# Side-chain swaps in a minibinder against a bacterial Nudix protein

The target was a bacterial Nudix hydrolase domain-containing protein.

Target sequence: MDLKIKTETEEFHGRTCGIIKQENKFLIMRVNKTSYFHIPGGHIEIGEDSKEAVIREIKEEIGCDVQEANLFVIQENFWIRNNRKCHGIEFYYIIKPKQQLQMIDCEKVEIDKGKEKLLEFKWVTSEELKDIDLRPTNIRDILINGDYLKGLTHIVKK

Starting binder sequence: GEVVVPDKLSKEEIAKILEEKFGKEVAKAAMAFLNAKPKKVKRWRIRAPDKDTGEEVWFTVYIKPE

Predicted structure:
């Protein structure tokens, strides 16, 4: 069961995300050809912590075994979607893979609960990120500037 | 360029074709991506340089529903 609440007017999302950087490239993803990309990750499940969740999500999405996952941002994120107030608690980890990755672009079409989902994965440099709509944008800016090296930070984004 | 493989190939056969086209390390990574999730996958593809020509090629596998 996902750490998620959805009512007629409100949503809550407990999410965890894994930043993978290798050779000055970051792995980013997009679902169903949306206008924006995001960091790989997903909902935390009831009964697992955010580190367990990010290790699970990285393995599930790209088949990558994780050696270390180091938390660097806890973010309270607030947005409006379809006239719903959305509130996210988001954990961002720096991921160290067990083995060096091949930096290839990948796509797959999954069938999840009877629905097709197109998942796209690509490797991009910090220079390329300047021209890419990666959300949330404050996380994109942290990656571009290298600010993820500053240790654990709590952020409130409204 | 795009390569589309027949939909009756085993995972071992797909891995061999990937290795011939892209080399051992790219083939290994592509198979890890294919095997990443137990959920039903309809299609997957990778984009990588051909090991012989250097040209970027999409390699696509369609998976039959069972």
């Amino acid at each position: 069961m996902d750490l998620k609440i959805k009512t007629e007017t409100e949503e809550f999302h407990g999410r965890t995300c894994g930043i993978i950087k290798q050779e000055n490239k970051f792995l980013i993803m997009r679902v169903n050809k949306t206008s924006y990309f995001h960091i790989p990750g997903g909902h935390i499940e009831i009964g697992e912590d955010s580190k367990e969740a990010v290790i699970r999500e990285i393995k599930e999405e790209i088949g990558c075994d994780v050696q270390e996952a180091n938390l660097f941002v806890i973010q309270e994120n607030f947005w409006i979607r379809n006239n719903r107030k959305c509130h996210g608690i988001e954990f961002y980890y720096i991921i160290k893979p067990k083995q060096q990755l091949q930096m290839i672009d990948c796509e797959k079409v999954e069938i999840d609960k009877g629905k097709e989902k197109l998942l796209e994965f690509k490797w991009v440099t910090s220079e390329e990120l300047k021209d890419i709509d990666l959300r949330p944008t404050n996380i994109r800016d942290i990656l571009i500037n290298g600010d993820y090296l500053k240790g654990l930070t709590h952020i409130v984004k409204k | 360029g795009e390569v589309v493989v027949p939909d009756k190939l085993s995972k071992e056969e797909i891995a061999k074709i990937l290795e011939e086209k892209f080399g051992k390390e790219v083939a290994k990574a592509a198979m890890a991506f294919l095997n990443a999730k137990p959920k039903k996958v309809k299609r997957w593809r990778i984009r990588a340089p051909d090991k012989d020509t250097g040209e970027e090629v999409w390699f696509t596998v369609y998976i039959k529903p069972e």

All structures were predicted, and each swap's effect on binding was computed from them rather than measured.

## E25->D

Binder E25, in the second helix, rested against target Q102. With E25->D, computed binding stayed about level, and the starting sequence remained the working design. The shorter acid still reached Q102, suggesting that the extra length of glutamate mattered little.

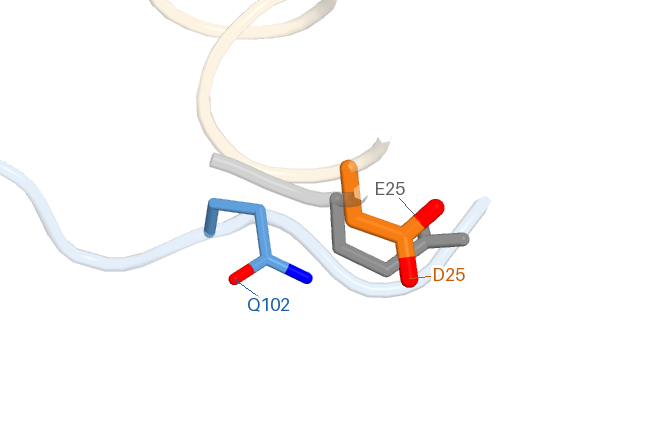
E25->D beside target Q102, with the old side chain gray, the new one orange and target residues blue. Throughout, dashed lines are the polar contacts of just the one model drawn; a bond that most other predictions lack is treated as absent in the text.

## A29->P and A36->F

In the same helix, binder A29 touched target Q102 and binder A36 touched target I62. Computed binding went down with A29->P and A36->F, and the complex could not be modelled reliably. Proline may have distorted the helix, or phenylalanine may have crowded the target surface.

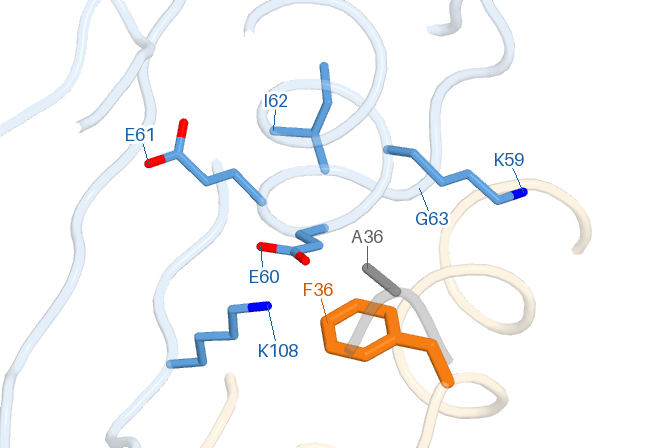
A36->F, laid onto the earlier design's pose, with target K59 through G63 and K108.

## F33->H and R45->Q

Binder F33 lay in the helix against target C106, E107, K108 and F121. Binder R45, in the second strand, held target E107 through a backbone hydrogen bond and a salt bridge. F33->H with R45->Q sent computed binding sharply down and left the binder's placement uncertain. A more polar ring and the loss of a charge pair could each have contributed.

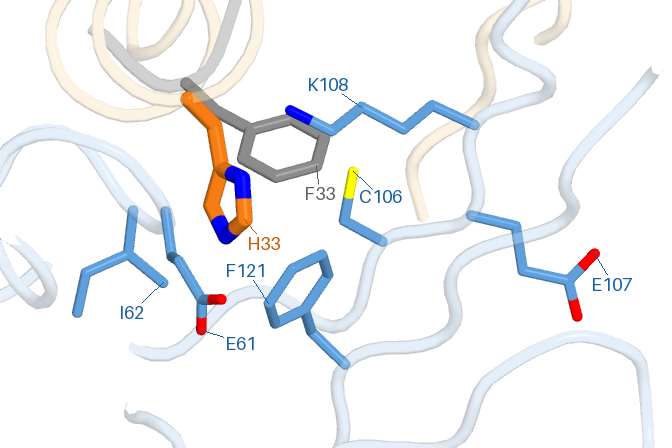
F33->H with target E61, I62, C106, E107, K108 and F121.

## A32->E and R47->E

On the binder, helix residue A32 grazed target I62 and G63, while strand residue R47 made a backbone hydrogen bond with target D105. After A32->E and R47->E, computed binding fell steeply. No dependable complex emerged, but both new acids may have been repelled by a surface bearing target E60, E61, D105 and E107.

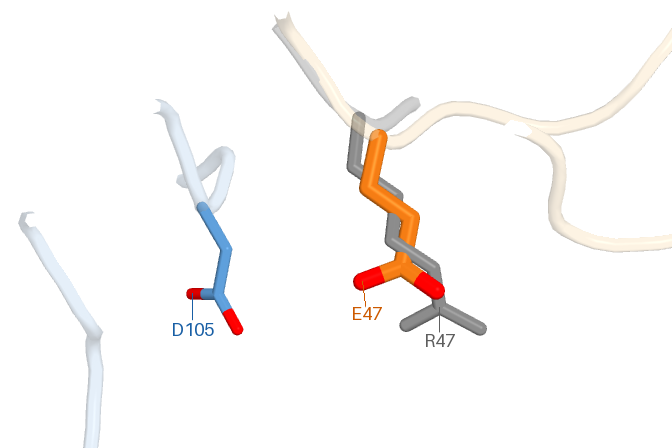
R47->E beside target D105.

## V26->Y and R43->L

Binder V26, in the helix, brushed target Q102 and I104. Binder R43, in the strand, paired with the backbone of target V109 and formed a salt bridge with target E107. Computed binding dropped with V26->Y and R43->L. The binding arrangement was unresolved, so added bulk and lost charge both remained possible causes.

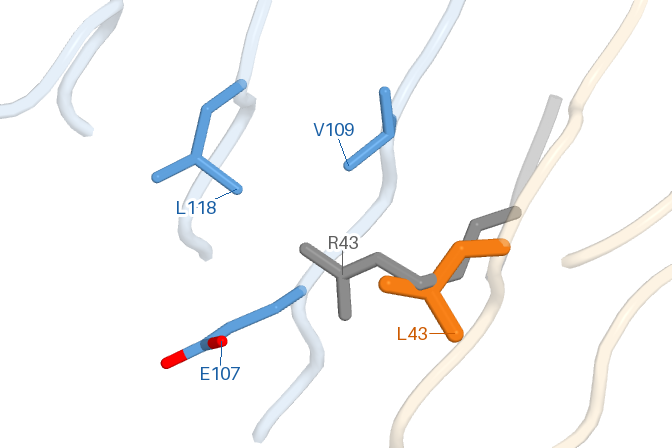
R43->L with target E107, V109 and L118.

## A32->Y and R45->K

This design combined A32->Y, at the binder's light contact with target I62 and G63, and R45->K, at its salt bridge to target E107. Computed binding went down. Y32 met target G63 and C64 and hydrogen-bonded to the G63 backbone. K45 kept the backbone pairing but lost the salt bridge, and binder W58 also left E107. Lysine may have lacked the reach and geometry that arginine offered.

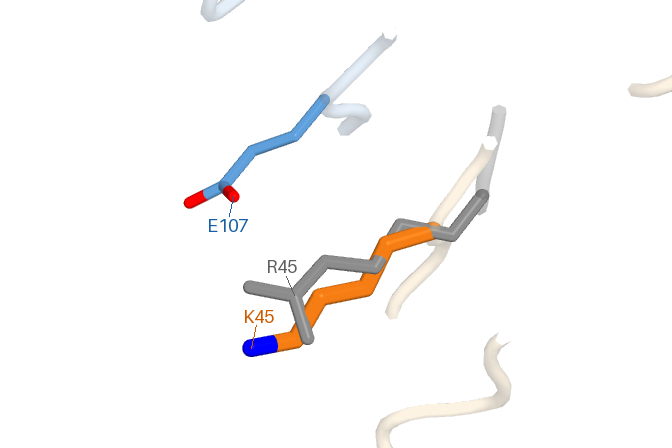
R45->K beside target E107.

## R47->A and A48->G

Further along the binder strand, R47 bonded to the backbone of target D105 and A48 skimmed target I104. R47->A with A48->G lowered computed binding. A47 retained the hydrogen bond, but G48 had no consistent contact, and binder K42 lost its packing against target V109. Glycine's flexibility may have loosened the strand, or the positive charge near D105 may have been missed.

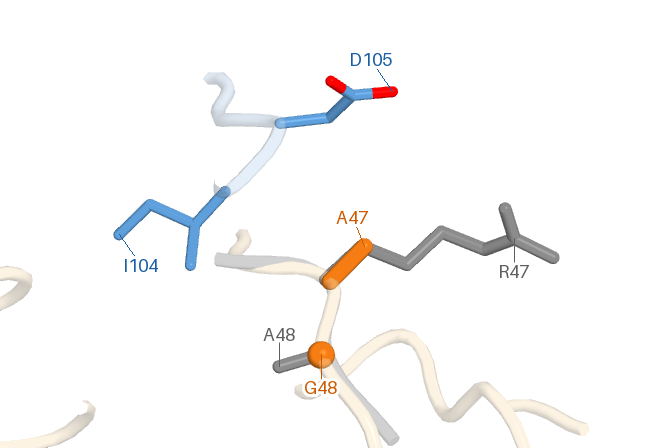
R47->A and A48->G with target I104 and D105.

## F33->G and K42->G

Binder F33 covered the patch around target C106 and F121. Binder K42, in the strand, paired with target V109, leaned on I111 and formed a salt bridge with E116. With F33->G and K42->G, computed binding went far down, and no trustworthy placement was found. Glycine probably removed useful packing while destabilizing both helix and strand.

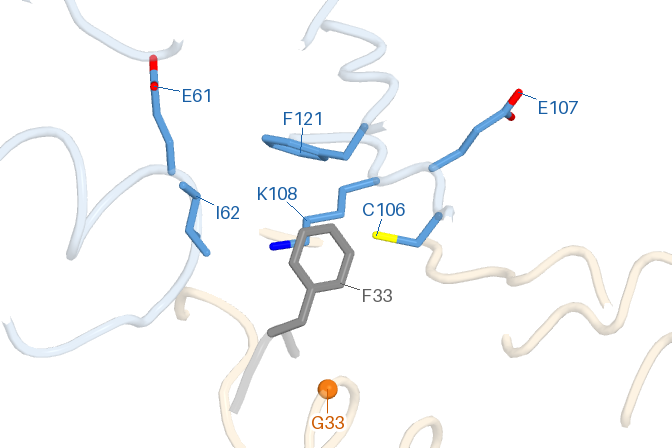
F33->G with target E61, I62, C106, E107, K108 and F121.

## F33->Y and R43->V

F33->Y altered the binder ring beside target C106 and F121, and R43->V replaced an arginine that contacted target E107 and V109. Computed binding declined. Y33 lay against target I62 and C106, with its backbone bonded to K108, but no longer met F121. V43 kept the V109 contacts without the E107 salt bridge. That lost charge pair was a plausible cause, although the ring's shift could also have mattered.

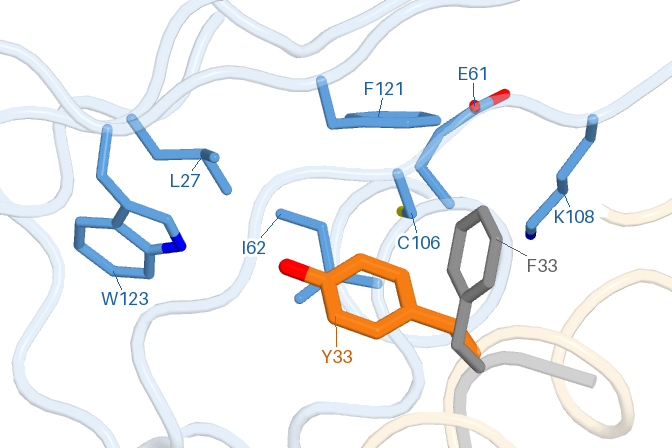
F33->Y with target L27, E61, I62, C106, K108, F121 and W123.

## A32->F and K40->Q

Binder A32 sat lightly on target I62 and G63, and binder K40, in the loop after the helix, packed and backbone-bonded with target I111. A32->F with K40->Q brought computed binding down. F32 made only glancing contacts, and Q40 preserved those with I111. Binder K39 came close to the like-charged target K117, and binder K42 lost packing with target V109. These shifts did not clearly explain the result.

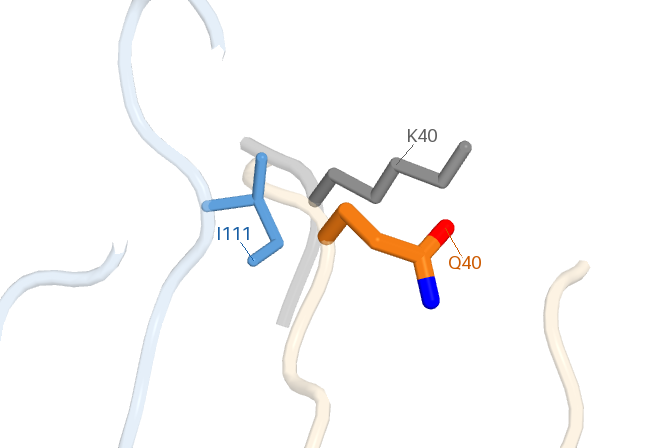
K40->Q beside target I111.

## A29->T

Binder A29 faced target Q102 from the helix. Computed binding went up with A29->T, and this became the working design. T29 touched target L101, Q102 and I104 and hydrogen-bonded to the Q102 backbone. Nearby, binder V26 settled against target Q102, binder K28 bonded to target Q99, and binder F33 reached target L27. Threonine probably suited the site by offering a methyl group to nonpolar side chains and a hydroxyl to exposed backbone.

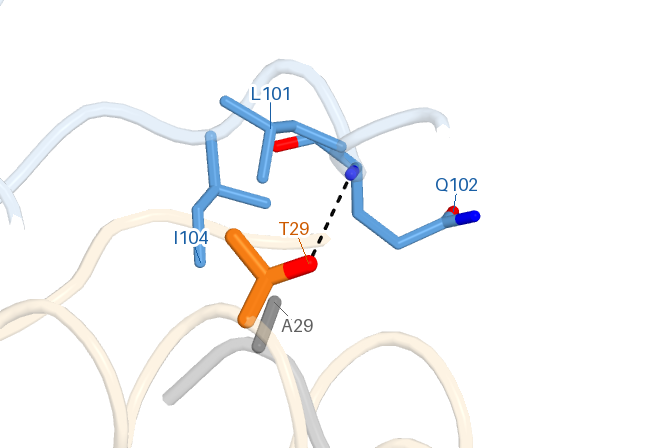
A29->T with target L101, Q102 and I104.

## E25->D and W44->L

Binder E25 contacted target Q102, while binder W44, in the strand, lay against target C106 and K108. E25->D with W44->L raised computed binding, and both swaps entered the working design. D25 kept its contact, whereas L44 only brushed target C106, E107 and K108. Because E25->D alone had made little difference, W44->L was the likelier contributor, though it was never tested alone. The contacts did not explain the gain.

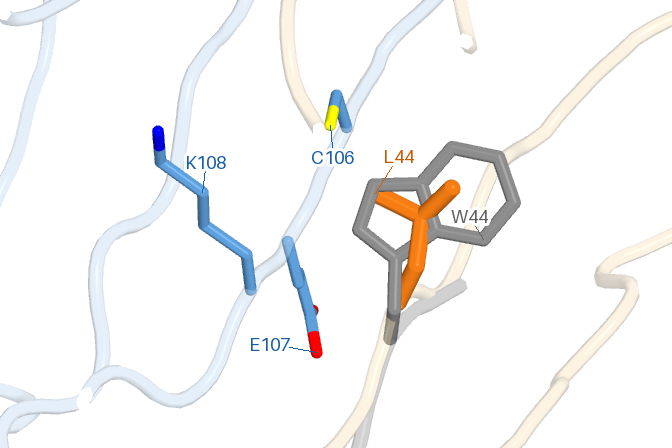
W44->L with target C106, E107 and K108.

## F33->Y and K42->R

In the working design, binder F33 touched target I62, C106 and F121, with its backbone bonded to K108. Binder K42 contacted target V109, I111 and E116. Computed binding rose with F33->Y and K42->R, and both were carried forward.

Y33 kept the ring's contacts and added a backbone hydrogen bond with target I62. R42 retained the V109 backbone pairing and I111 contact but lost the E116 salt bridge, while binder K40 gained one with target D112. The helix and loop may have seated better. Tyrosine had accompanied a decline when paired with R43->V, so its own contribution remained uncertain.

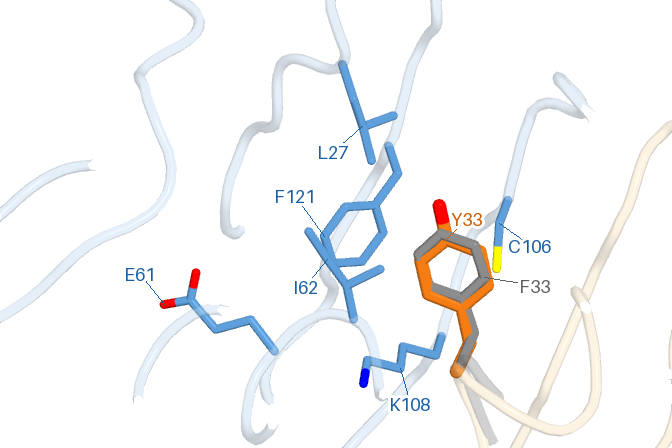
F33->Y with target L27, E61, I62, C106, K108 and F121.

## T29->Y and Y33->F

Binder T29 hydrogen-bonded to the backbone of target Q102, and binder Y33 to that of target I62. T29->Y with Y33->F took computed binding down. Both rings packed against the target, but those hydrogen bonds disappeared, as did binder D25's contact with target Q102 and binder K40's salt bridge. A large ring at position 29 may have displaced the helix, though the swaps were not separated.

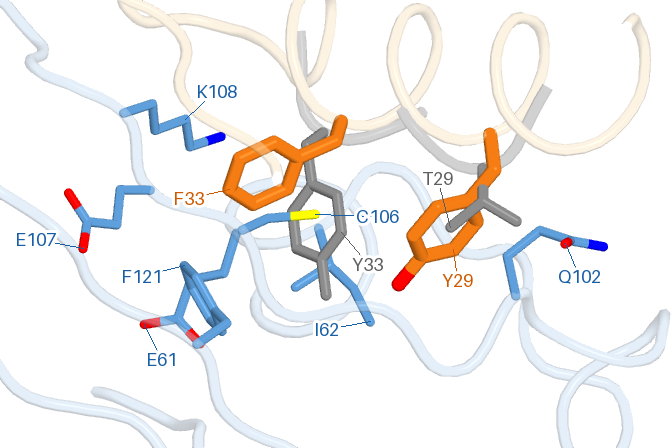
Y33->F and T29->Y with target E61, I62, Q102, C106, E107, K108 and F121.

## V41->D

Binder V41, in the loop, nestled against target K108 and E110. With V41->D, computed binding went down. D41 formed a salt bridge with K108 but sat close to the negative E110, and binder Y33 lost its bond to target I62. Repulsion and lost nonpolar packing probably outweighed both the new charge pair and another between binder K37 and target E61.

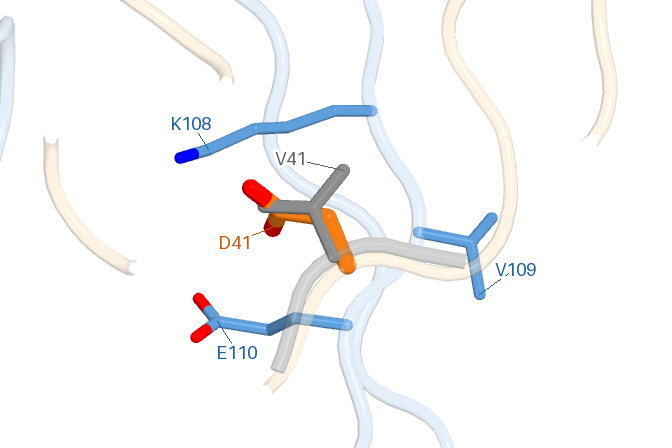
V41->D with target K108, V109 and E110.

## Y33->F and A36->P

In the binder helix, Y33 packed and backbone-bonded with target I62, and A36 touched target E60. Computed binding plunged after Y33->F and A36->P. F33 kept much of the packing but not the I62 bond, and P36 had no stable contact. Binder K40 lost its salt bridge, and binder I46 left target C106. Proline may have disrupted the helix end, since Y33->F had accompanied a smaller decline when paired with T29->Y.

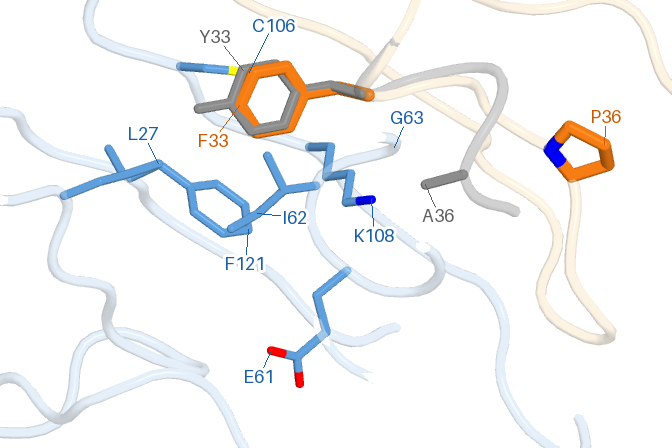
Y33->F and A36->P with target L27, E61, I62, G63, C106, K108 and F121.

## Y33->L and R42->K

Binder Y33 lay against target I62, C106 and F121, while binder R42 contacted target V109 and I111. Y33->L with R42->K reduced computed binding. L33 covered similar ground without the I62 hydrogen bond. K42 regained the salt bridge to target E116, but binder K40 lost its own to target D112. Leucine may have filled the site less well than a ring, or the exchange of salt bridges may have been unfavorable.

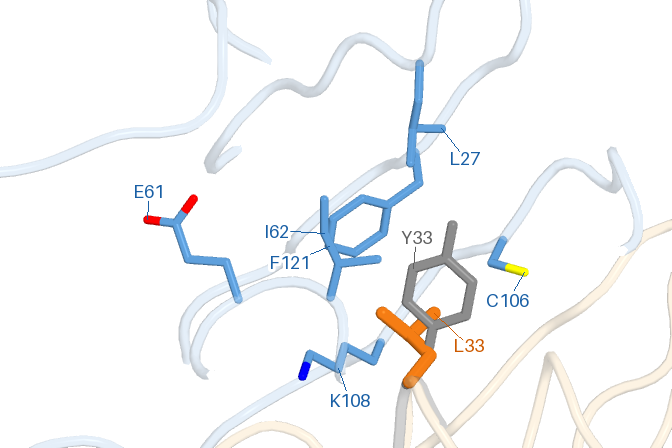
Y33->L with target L27, E61, I62, C106, K108 and F121.

## What the predictions favored

The best design carried E25->D, A29->T, F33->Y, K42->R and W44->L. Its computed binding was far above that of the start, and its interface was predicted with confidence.

Final binder sequence: GEVVVPDKLSKEEIAKILEEKFGKDVAKTAMAYLNAKPKKVRRLRIRAPDKDTGEEVWFTVYIKPE

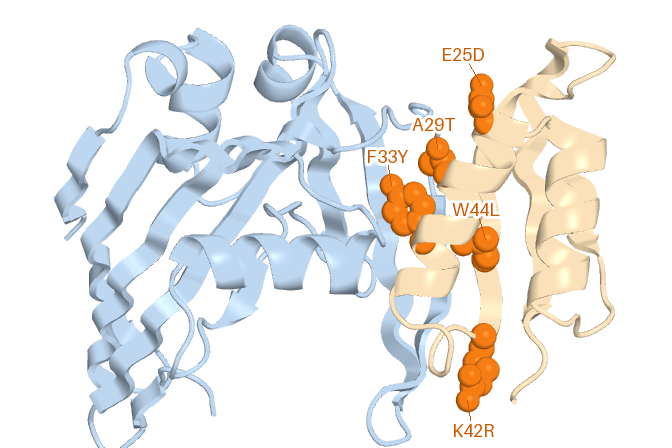
The whole final complex, with the target pale blue, the binder pale orange and side chains that differ from the start as orange spheres.

The predictions favored a binder whose loop and strand, at positions 40, 42, 43, 45 and 47, paired with the backbone of target D105 through I111. Basic side chains suited this acidic stretch, notably binder R45 opposite target E107 and binder K40 opposite target D112. Nonpolar packing came from binder V41 against target K108 and E110, and from binder I46 against target I104 and C106. Position 44 did not need a large ring.

On the binder helix, the clearest preference was for threonine at 29, bonding to the backbone of target Q102. An aromatic residue at 33, tyrosine in the best design, covered target I62, C106 and F121. Either acid served at 25, and alanine remained the best-supported choice at 32 and 36.

The predictions disfavored an acid at binder position 41. From paired swaps, and so less certainly, they also argued against helix prolines, interface glycines, bulk at 29 or 32, acids at 32 or 47, and replacing the arginines at 43 and 45.